Target, a DUF222 domain-containing protein from Micrococcales: MPTFEDPSRDADELAEAARGLAYATRQIESPEDTYEVLGSLHLTLSRIKQGLQQLAAWHDRRASFAATDDGDRVAGHDHTVKAGGWLMIAAASTEQVVQLVMKAHSENGRIAWQPDSAPTRSAGLAEVLAEREAALDPELPASGHTNQSTGLTR

Starting binder, a 121-residue nanobody numbered sequentially along its chain: QVQLVESGGGSVQAGGSLRLSCAASGVTISTLRLGWFRQAPGKQREFVAAIMSSDGGTYYADSVKGRFTITRDNAKNTMYLQMDSLKPEDTAVYYCNAFDSSSGGDGQSYWGQGTQVTVSS

Predicted starting complex, target first:
Amino acid sequence: MPTFEDPSRDADELAEAARGLAYATRQIESPEDTYEVLGSLHLTLSRIKQGLQQLAAWHDRRASFAATDDGDRVAGHDHTVKAGGWLMIAAASTEQVVQLVMKAHSENGRIAWQPDSAPTRSAGLAEVLAEREAALDPELPASGHTNQSTGLTR
Amino acid sequence: QVQLVESGGGSVQAGGSLRLSCAASGVTISTLRLGWFRQAPGKQREFVAAIMSSDGGTYYADSVKGRFTITRDNAKNTMYLQMDSLKPEDTAVYYCNAFDSSSGGDGQSYWGQGTQVTVSS
């Protein structure tokens, strides 16, 4: 649950959600989920860009309050200005990522995902029989887990 | 429609000087954080100089401190980077930047398209 008030907790929850997504996208059972995931990623990255911009702005406003651990205010101000600079560059780079995800989402939205089996209607008899015979005959090769979910045709 | 347009780039021998200009339109720079960044071939864009919106203070990367000076002219809506004692290491595309750091805002940032500076030895 986002707090909207506690940025440290919201950042921690974002990191955990990103870990969950990284795991869940290793094997996707429902192809239709990819459209929703890409849309959510687009939104997530846009929000991260805004957070980066706001963190940069925060550093800019607070530069006069900074020092290092040993009390060096000149060095503290310099670190703060430089951190803001890196955050501004990070935000600009994130906008480029947003644009690329938008393009991938657009292409994905044009896909009609086909069933895994050959283009006989729902569980073609030949395929059902072949699977049963393959289970009885250990010499038949198993399909590899290649990432060509070629439209069979395919 | 906000636009920042750099000018004044070019080629110069080491030890020479250049003055970059960044003219803004569609935004008033007097209330913004102003800055210059640069990107050498094959390297990450890096900070060069800034004028802070809060107190008008100026800040410089260590590699250019004492040689470069950032200024602004609010009447012309233009910022400048005076570059003296140029070194081959200063060769890069230079970008101007204006950034709204006001409280409660989105942190809107504007970038120019860049101007090439080449320093030959």

The site is a helical surface running from target Q50 to S64 and from H77 to A92. The binder meets it with its framework and all three CDR loops. All structures and binding effects described here are computed, not measured.

Round 1 tests Y59A in CDR2, where the tyrosine rests against target H77 and V81. The substitution appears inconsequential for predicted binding and is not kept. Alanine retains V81 but loses H77, while binder K65 gains a salt bridge to target D78. The ring seems dispensable.

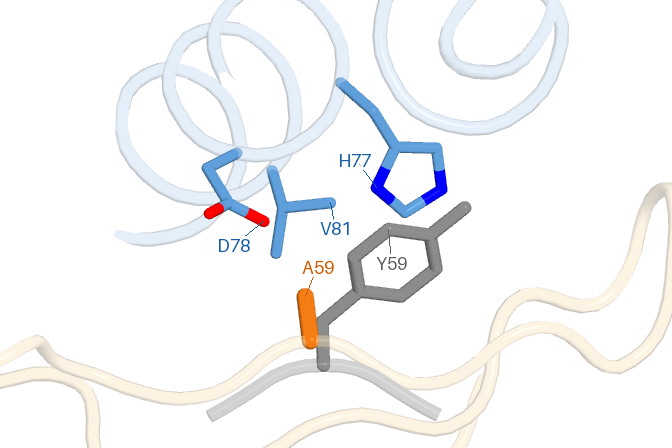
Y59A beside target H77, D78 and V81, with the old side chain gray, the new one orange and target residues blue. Throughout, dashed lines are the polar contacts of just the one model drawn; the text goes by what most predictions agree on, which may be fewer bonds.

Round 2 combines R33E in CDR1 with N97F in CDR3. R33 forms a salt bridge with target D60, and N97 grazes target M88. Here the pair sharply lowers predicted binding and is discarded. No reliable pose emerges. Glutamate may repel D60, or phenylalanine may crowd M88.

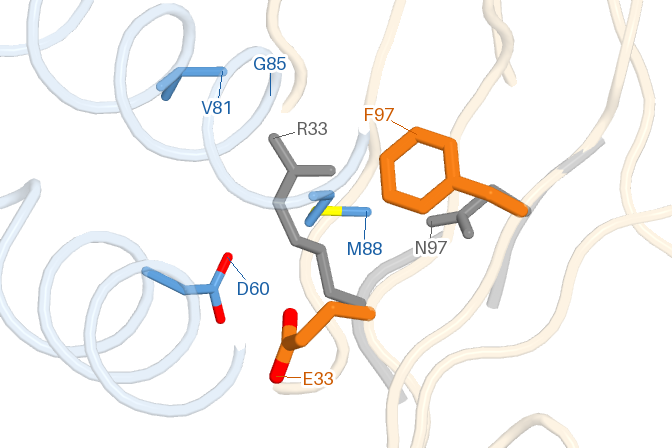
R33E and N97F overlaid on the earlier pose, with target D60, V81, G85 and M88.

Round 3 makes F99M in CDR3, where the ring lies against target A56, A57 and M88. The substitution greatly raises predicted affinity, and the variant becomes the current lead. Methionine touches the same residues, and binder S53 gains a backbone hydrogen bond with target D60. A flexible, unbranched chain probably fits this nonpolar patch better than a rigid ring.

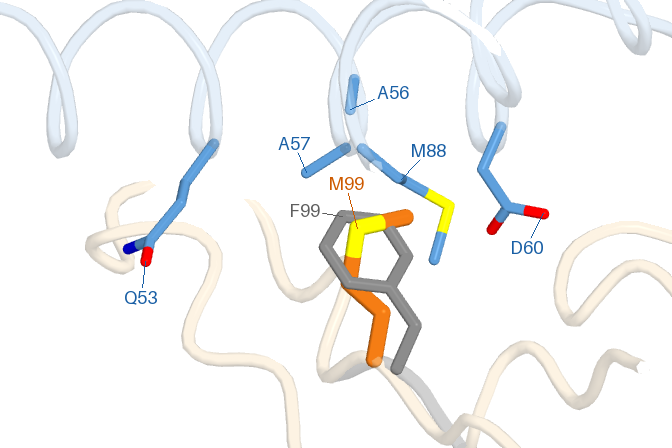
F99M with target Q53, A56, A57, D60 and M88.

Round 4 introduces G105S at a CDR3 position that only brushes target Q54. No effect on affinity is expected, and the current lead stands. Serine stays equally peripheral, apparently finding no partner for its hydroxyl.

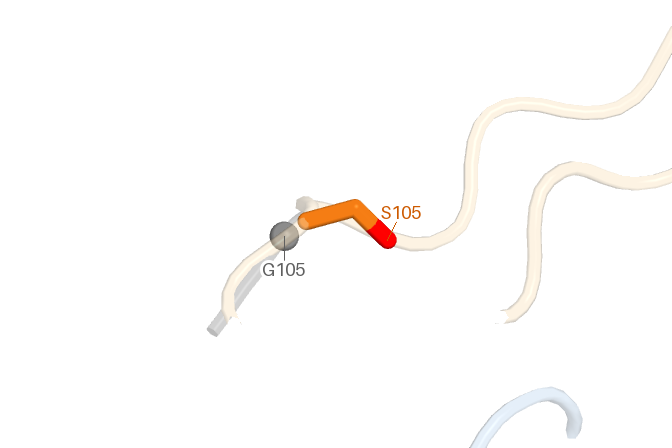
G105S, with no target residue near enough to be drawn.

Round 5 pairs S102F and S103E in CDR3. S102 skims target R61, while S103 rests on it. The modeled pair appears to leave binding unaffected and is dropped. Both contacts persist, but glutamate forms no salt bridge with R61, perhaps because this edge is exposed to solvent.

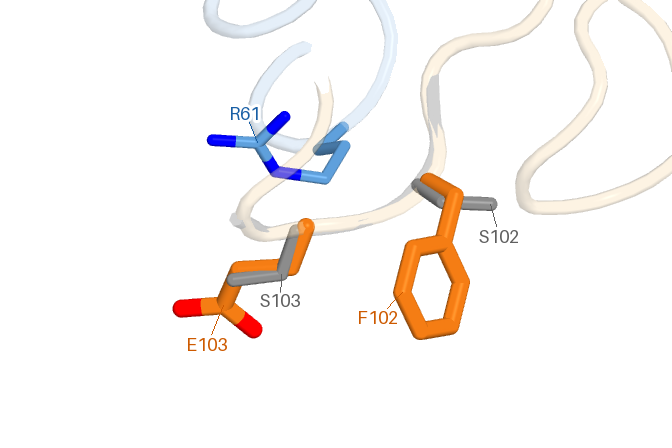
S102F and S103E next to target R61.

Round 6 tests N97K and G105N, whose original residues lightly touch target M88 and Q54, respectively. With both in place, predicted binding is far weaker than for the current lead, which is retained. The variant has no dependable pose. Since position 105 tolerated serine, a long, charged lysine beside nonpolar M88 is the likelier cause.

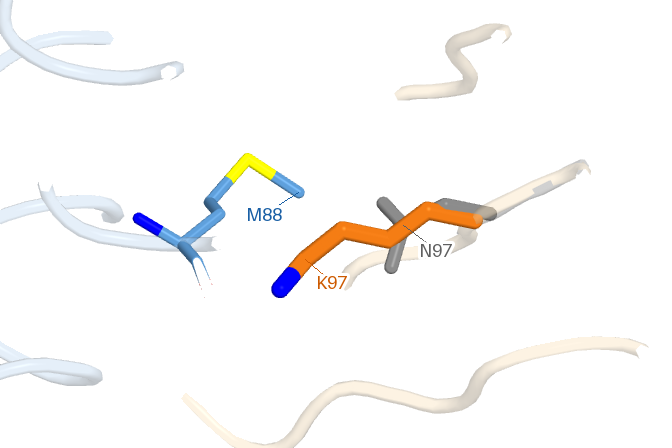
N97K superimposed on the earlier pose, near target M88.

Round 7 combines M52E in CDR2 with S101M in CDR3. M52 contacts target D60 and V81. S101 sits against target A57 and D60, hydrogen-bonding to D60 and, through backbone, to R61. The pair appears strongly detrimental to predicted binding and is rejected. The model cannot place the binder with confidence. Either substitution could be responsible, since one brings negative charge toward D60 and the other removes a hydroxyl that bonds to it.

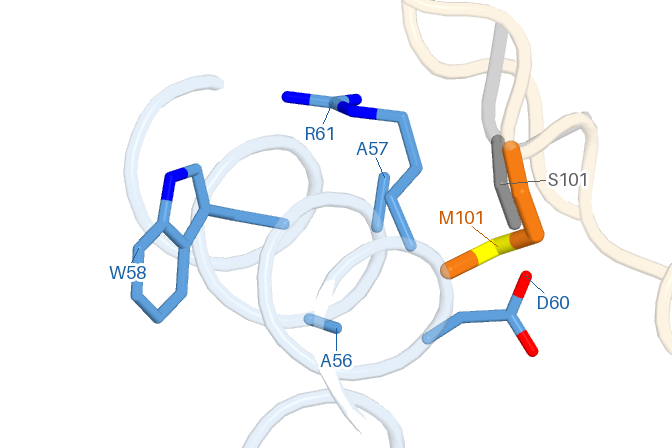
S101M laid onto the earlier pose, with target A56, A57, W58, D60 and R61.

Round 8 makes M99I and G107H in CDR3. M99 covers target A56, A57 and M88, while G107 sits loosely by Q53, Q54 and A57. Here the pair lowers computed binding substantially and is not kept. Histidine contacts Q54 and A57 and hydrogen-bonds to target R61, but isoleucine loses A56. Binder D106 also leaves target Q50 and Q53, and binder R45 leaves I89. Branching at 99 or bulk at 107 may shift the binder.

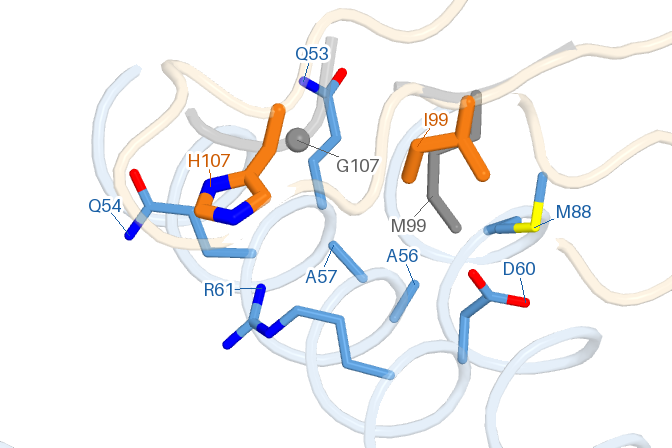
M99I and G107H with target Q53, Q54, A56, A57, D60, R61 and M88.

Round 9 pairs D106N with G107A. D106 rests on target Q50 and makes a backbone hydrogen bond with Q53, next to the lightly engaged G107. The pair keeps predicted affinity about unchanged, so the current lead stays. Asparagine loosens its hold, while alanine contacts Q53 and Q54 and takes up a backbone bond with Q53. The changes may offset each other.

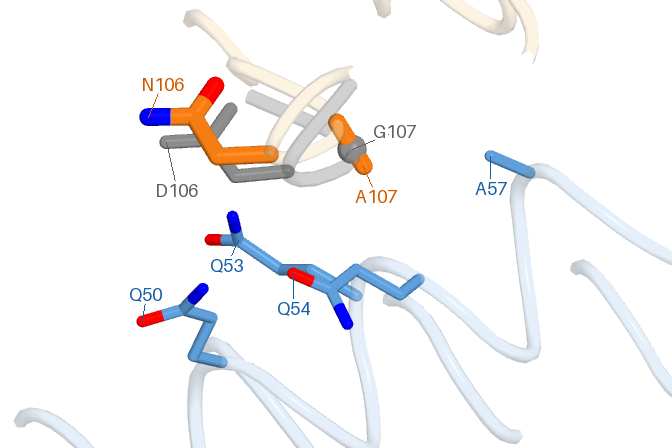
D106N and G107A with target Q50, Q53, Q54 and A57.

Round 10 tests R33K and S102M. In the current lead, R33 lies against target D60 and M88, and S102 is in slight contact with R61. The expected effect on affinity is severely detrimental, and neither substitution is kept. No trustworthy pose results. Position 102 accepted phenylalanine, so suspicion falls on R33K: lysine preserves the charge but lacks arginine's flat, hydrogen-bonding guanidinium group.

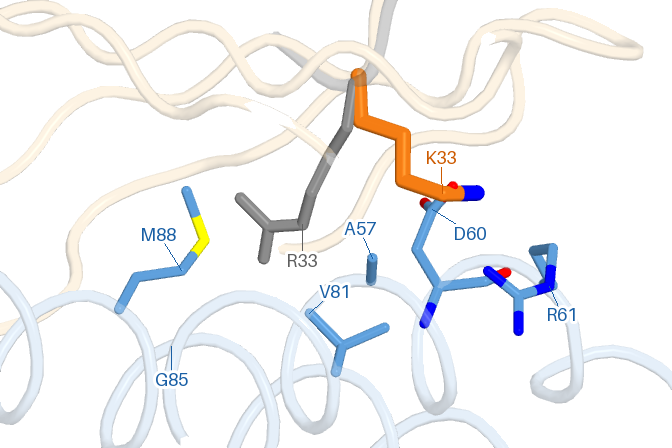
R33K overlaid on the earlier pose, with target A57, D60, R61, V81, G85 and M88.

Round 11 combines M52T and Y59A in CDR2. M52 touches target D60 and V81, and Y59 now rests on V81 alone. The modeled pair appears to enhance binding, and the variant becomes the current lead. Threonine only skims the target, while alanine contacts D78 and V81. Binder R33 gains a hydrogen bond to the V81 backbone, F47 reaches target K82, and K65 forms a salt bridge with D78. Smaller side chains may let this face settle closer. Y59A alone was neutral in the starting design, so the gain may come from M52T or from the combination.

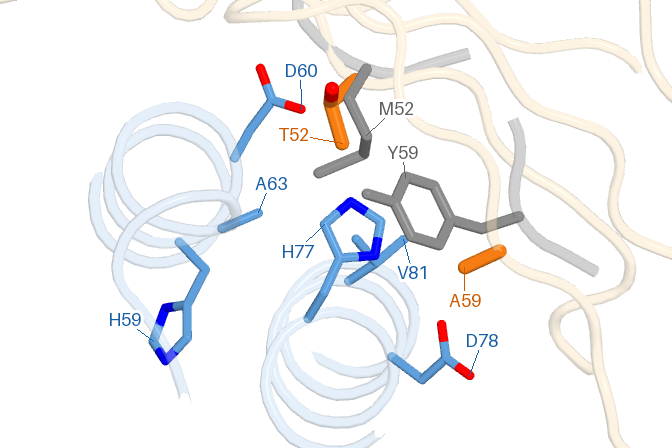
M52T and Y59A with target H59, D60, A63, H77, D78 and V81.

Round 12 introduces S54K in CDR2 and N97A in CDR3. S54 hydrogen-bonds to the backbone of target D60 and contacts R61, while N97 grazes M88. With both in place, predicted binding is stronger, and this variant takes over as the current lead. Neither new residue makes more than slight contact, but binder D55 gains a hydrogen bond to target S64 and W111 reaches I89. A small nonpolar residue may suit position 97, consistent with the phenylalanine and lysine variants, although neither substitution is tested alone.

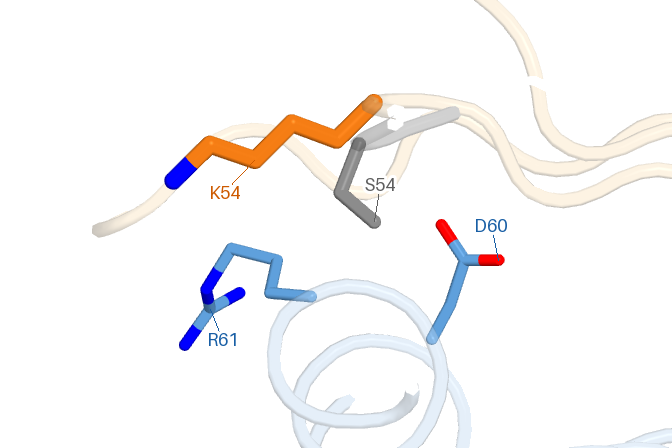
S54K beside target D60 and R61.

Round 13 makes D55N in CDR2, where aspartate hydrogen-bonds to target S64. The substitution appears inconsequential for computed binding and is not adopted. Asparagine preserves the bond, suggesting that charge is unnecessary here.

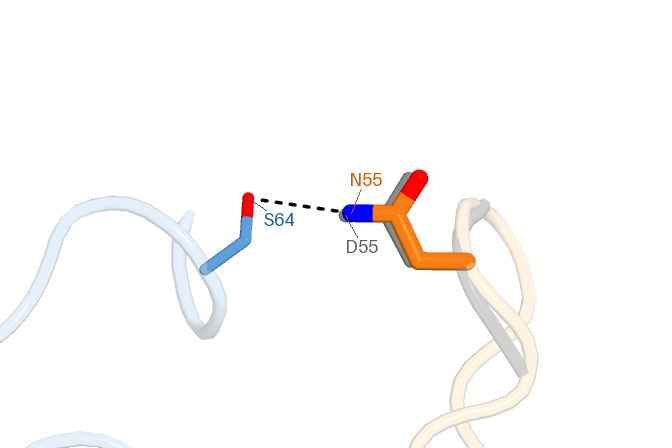
D55N with target S64.

Round 14 pairs D55E with S103H, at the positions contacting target S64 and R61, respectively. Here predicted binding holds steady, and the current lead is unchanged. Glutamate keeps the hydrogen bond and histidine still rests on R61, so both positions seem to accept varied polar residues.

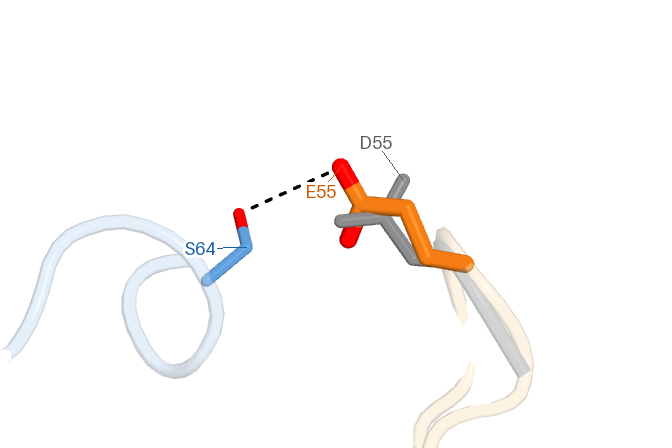
D55E with target S64.

Round 15 tests A50Y and S53D in CDR2. A50 lightly touches target V81, and S53 hydrogen-bonds with target D60 through both side chain and backbone. The pair markedly lowers predicted affinity and is discarded. Tyrosine contacts V81 and bonds to D60, and binder R33 regains its D60 salt bridge. However, D53 has no stable contact, and binder R33, D55 and A59 lose target M88, S64 and D78, respectively. Repulsion from D60 or the bulk of tyrosine may displace the loop.

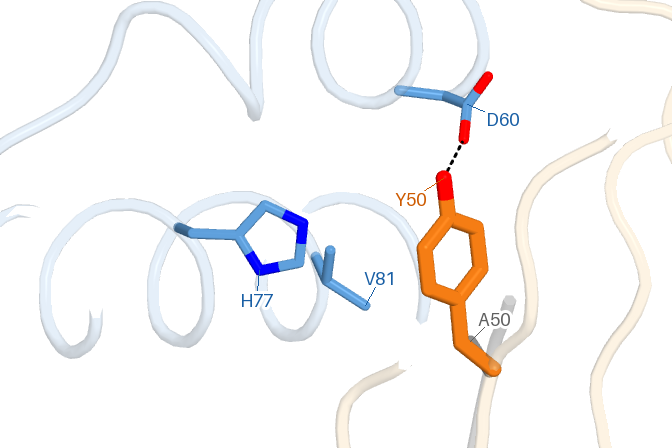
A50Y with target D60, H77 and V81.

Round 16 tests D106N alone, where aspartate contacts target Q50 and makes a backbone hydrogen bond with Q53. The expected effect on affinity is negligible, and the current lead is retained. Asparagine keeps the bond but loses Q50, a contact that appears to matter little.

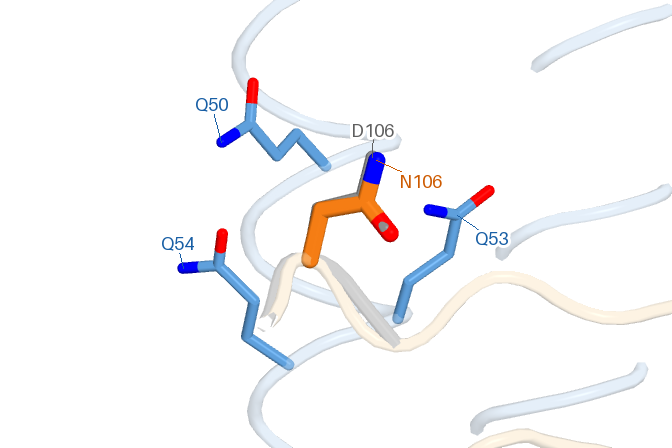
D106N with target Q50, Q53 and Q54.

The best design is the round 12 variant, carrying M52T, S54K, Y59A, N97A and F99M. Its interface is modeled with confidence, and it is predicted to bind far better than the starting design.

Final binder: QVQLVESGGGSVQAGGSLRLSCAASGVTISTLRLGWFRQAPGKQREFVAAITSKDGGTAYADSVKGRFTITRDNAKNTMYLQMDSLKPEDTAVYYCAAMDSSSGGDGQSYWGQGTQVTVSS

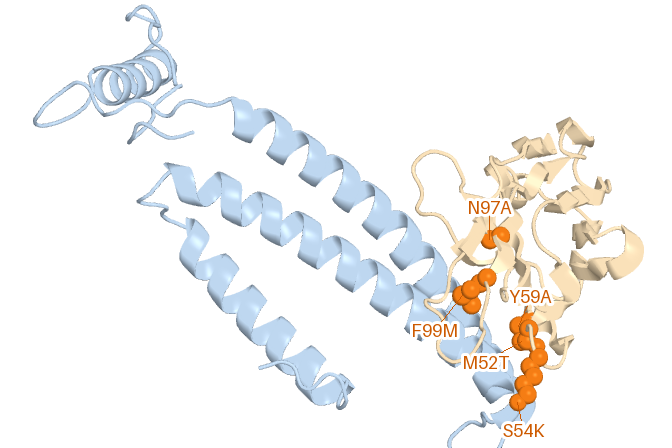
The final complex, with the target pale blue, the binder pale orange and side chains that differ from the start as orange spheres.

Against this target, the predictions favor a nonpolar core with methionine at binder position 99, over target A56, A57 and M88. Binder F37, R45, F47 and W111, none of them varied here, cover the adjoining surface from target V81 to A92. Around target D60, the favored designs keep arginine at 33 and serines at 53 and 101. Small residues at 50, 52, 59 and 97 accompany the best predicted binding, and binder D62 and K65 pair with target K82 and D78. Position 55 accepts several hydrogen-bonding partners for target S64, while 102, 103, 105 and 106 tolerate change without evident gain.

The predictions disfavor acidic residues at binder positions 33, 52 and 53, near target D60. They also caution against lysine at 33, isoleucine at 99, and larger side chains at 50, 97, 101 and 107, although each of these warnings rests on paired substitutions.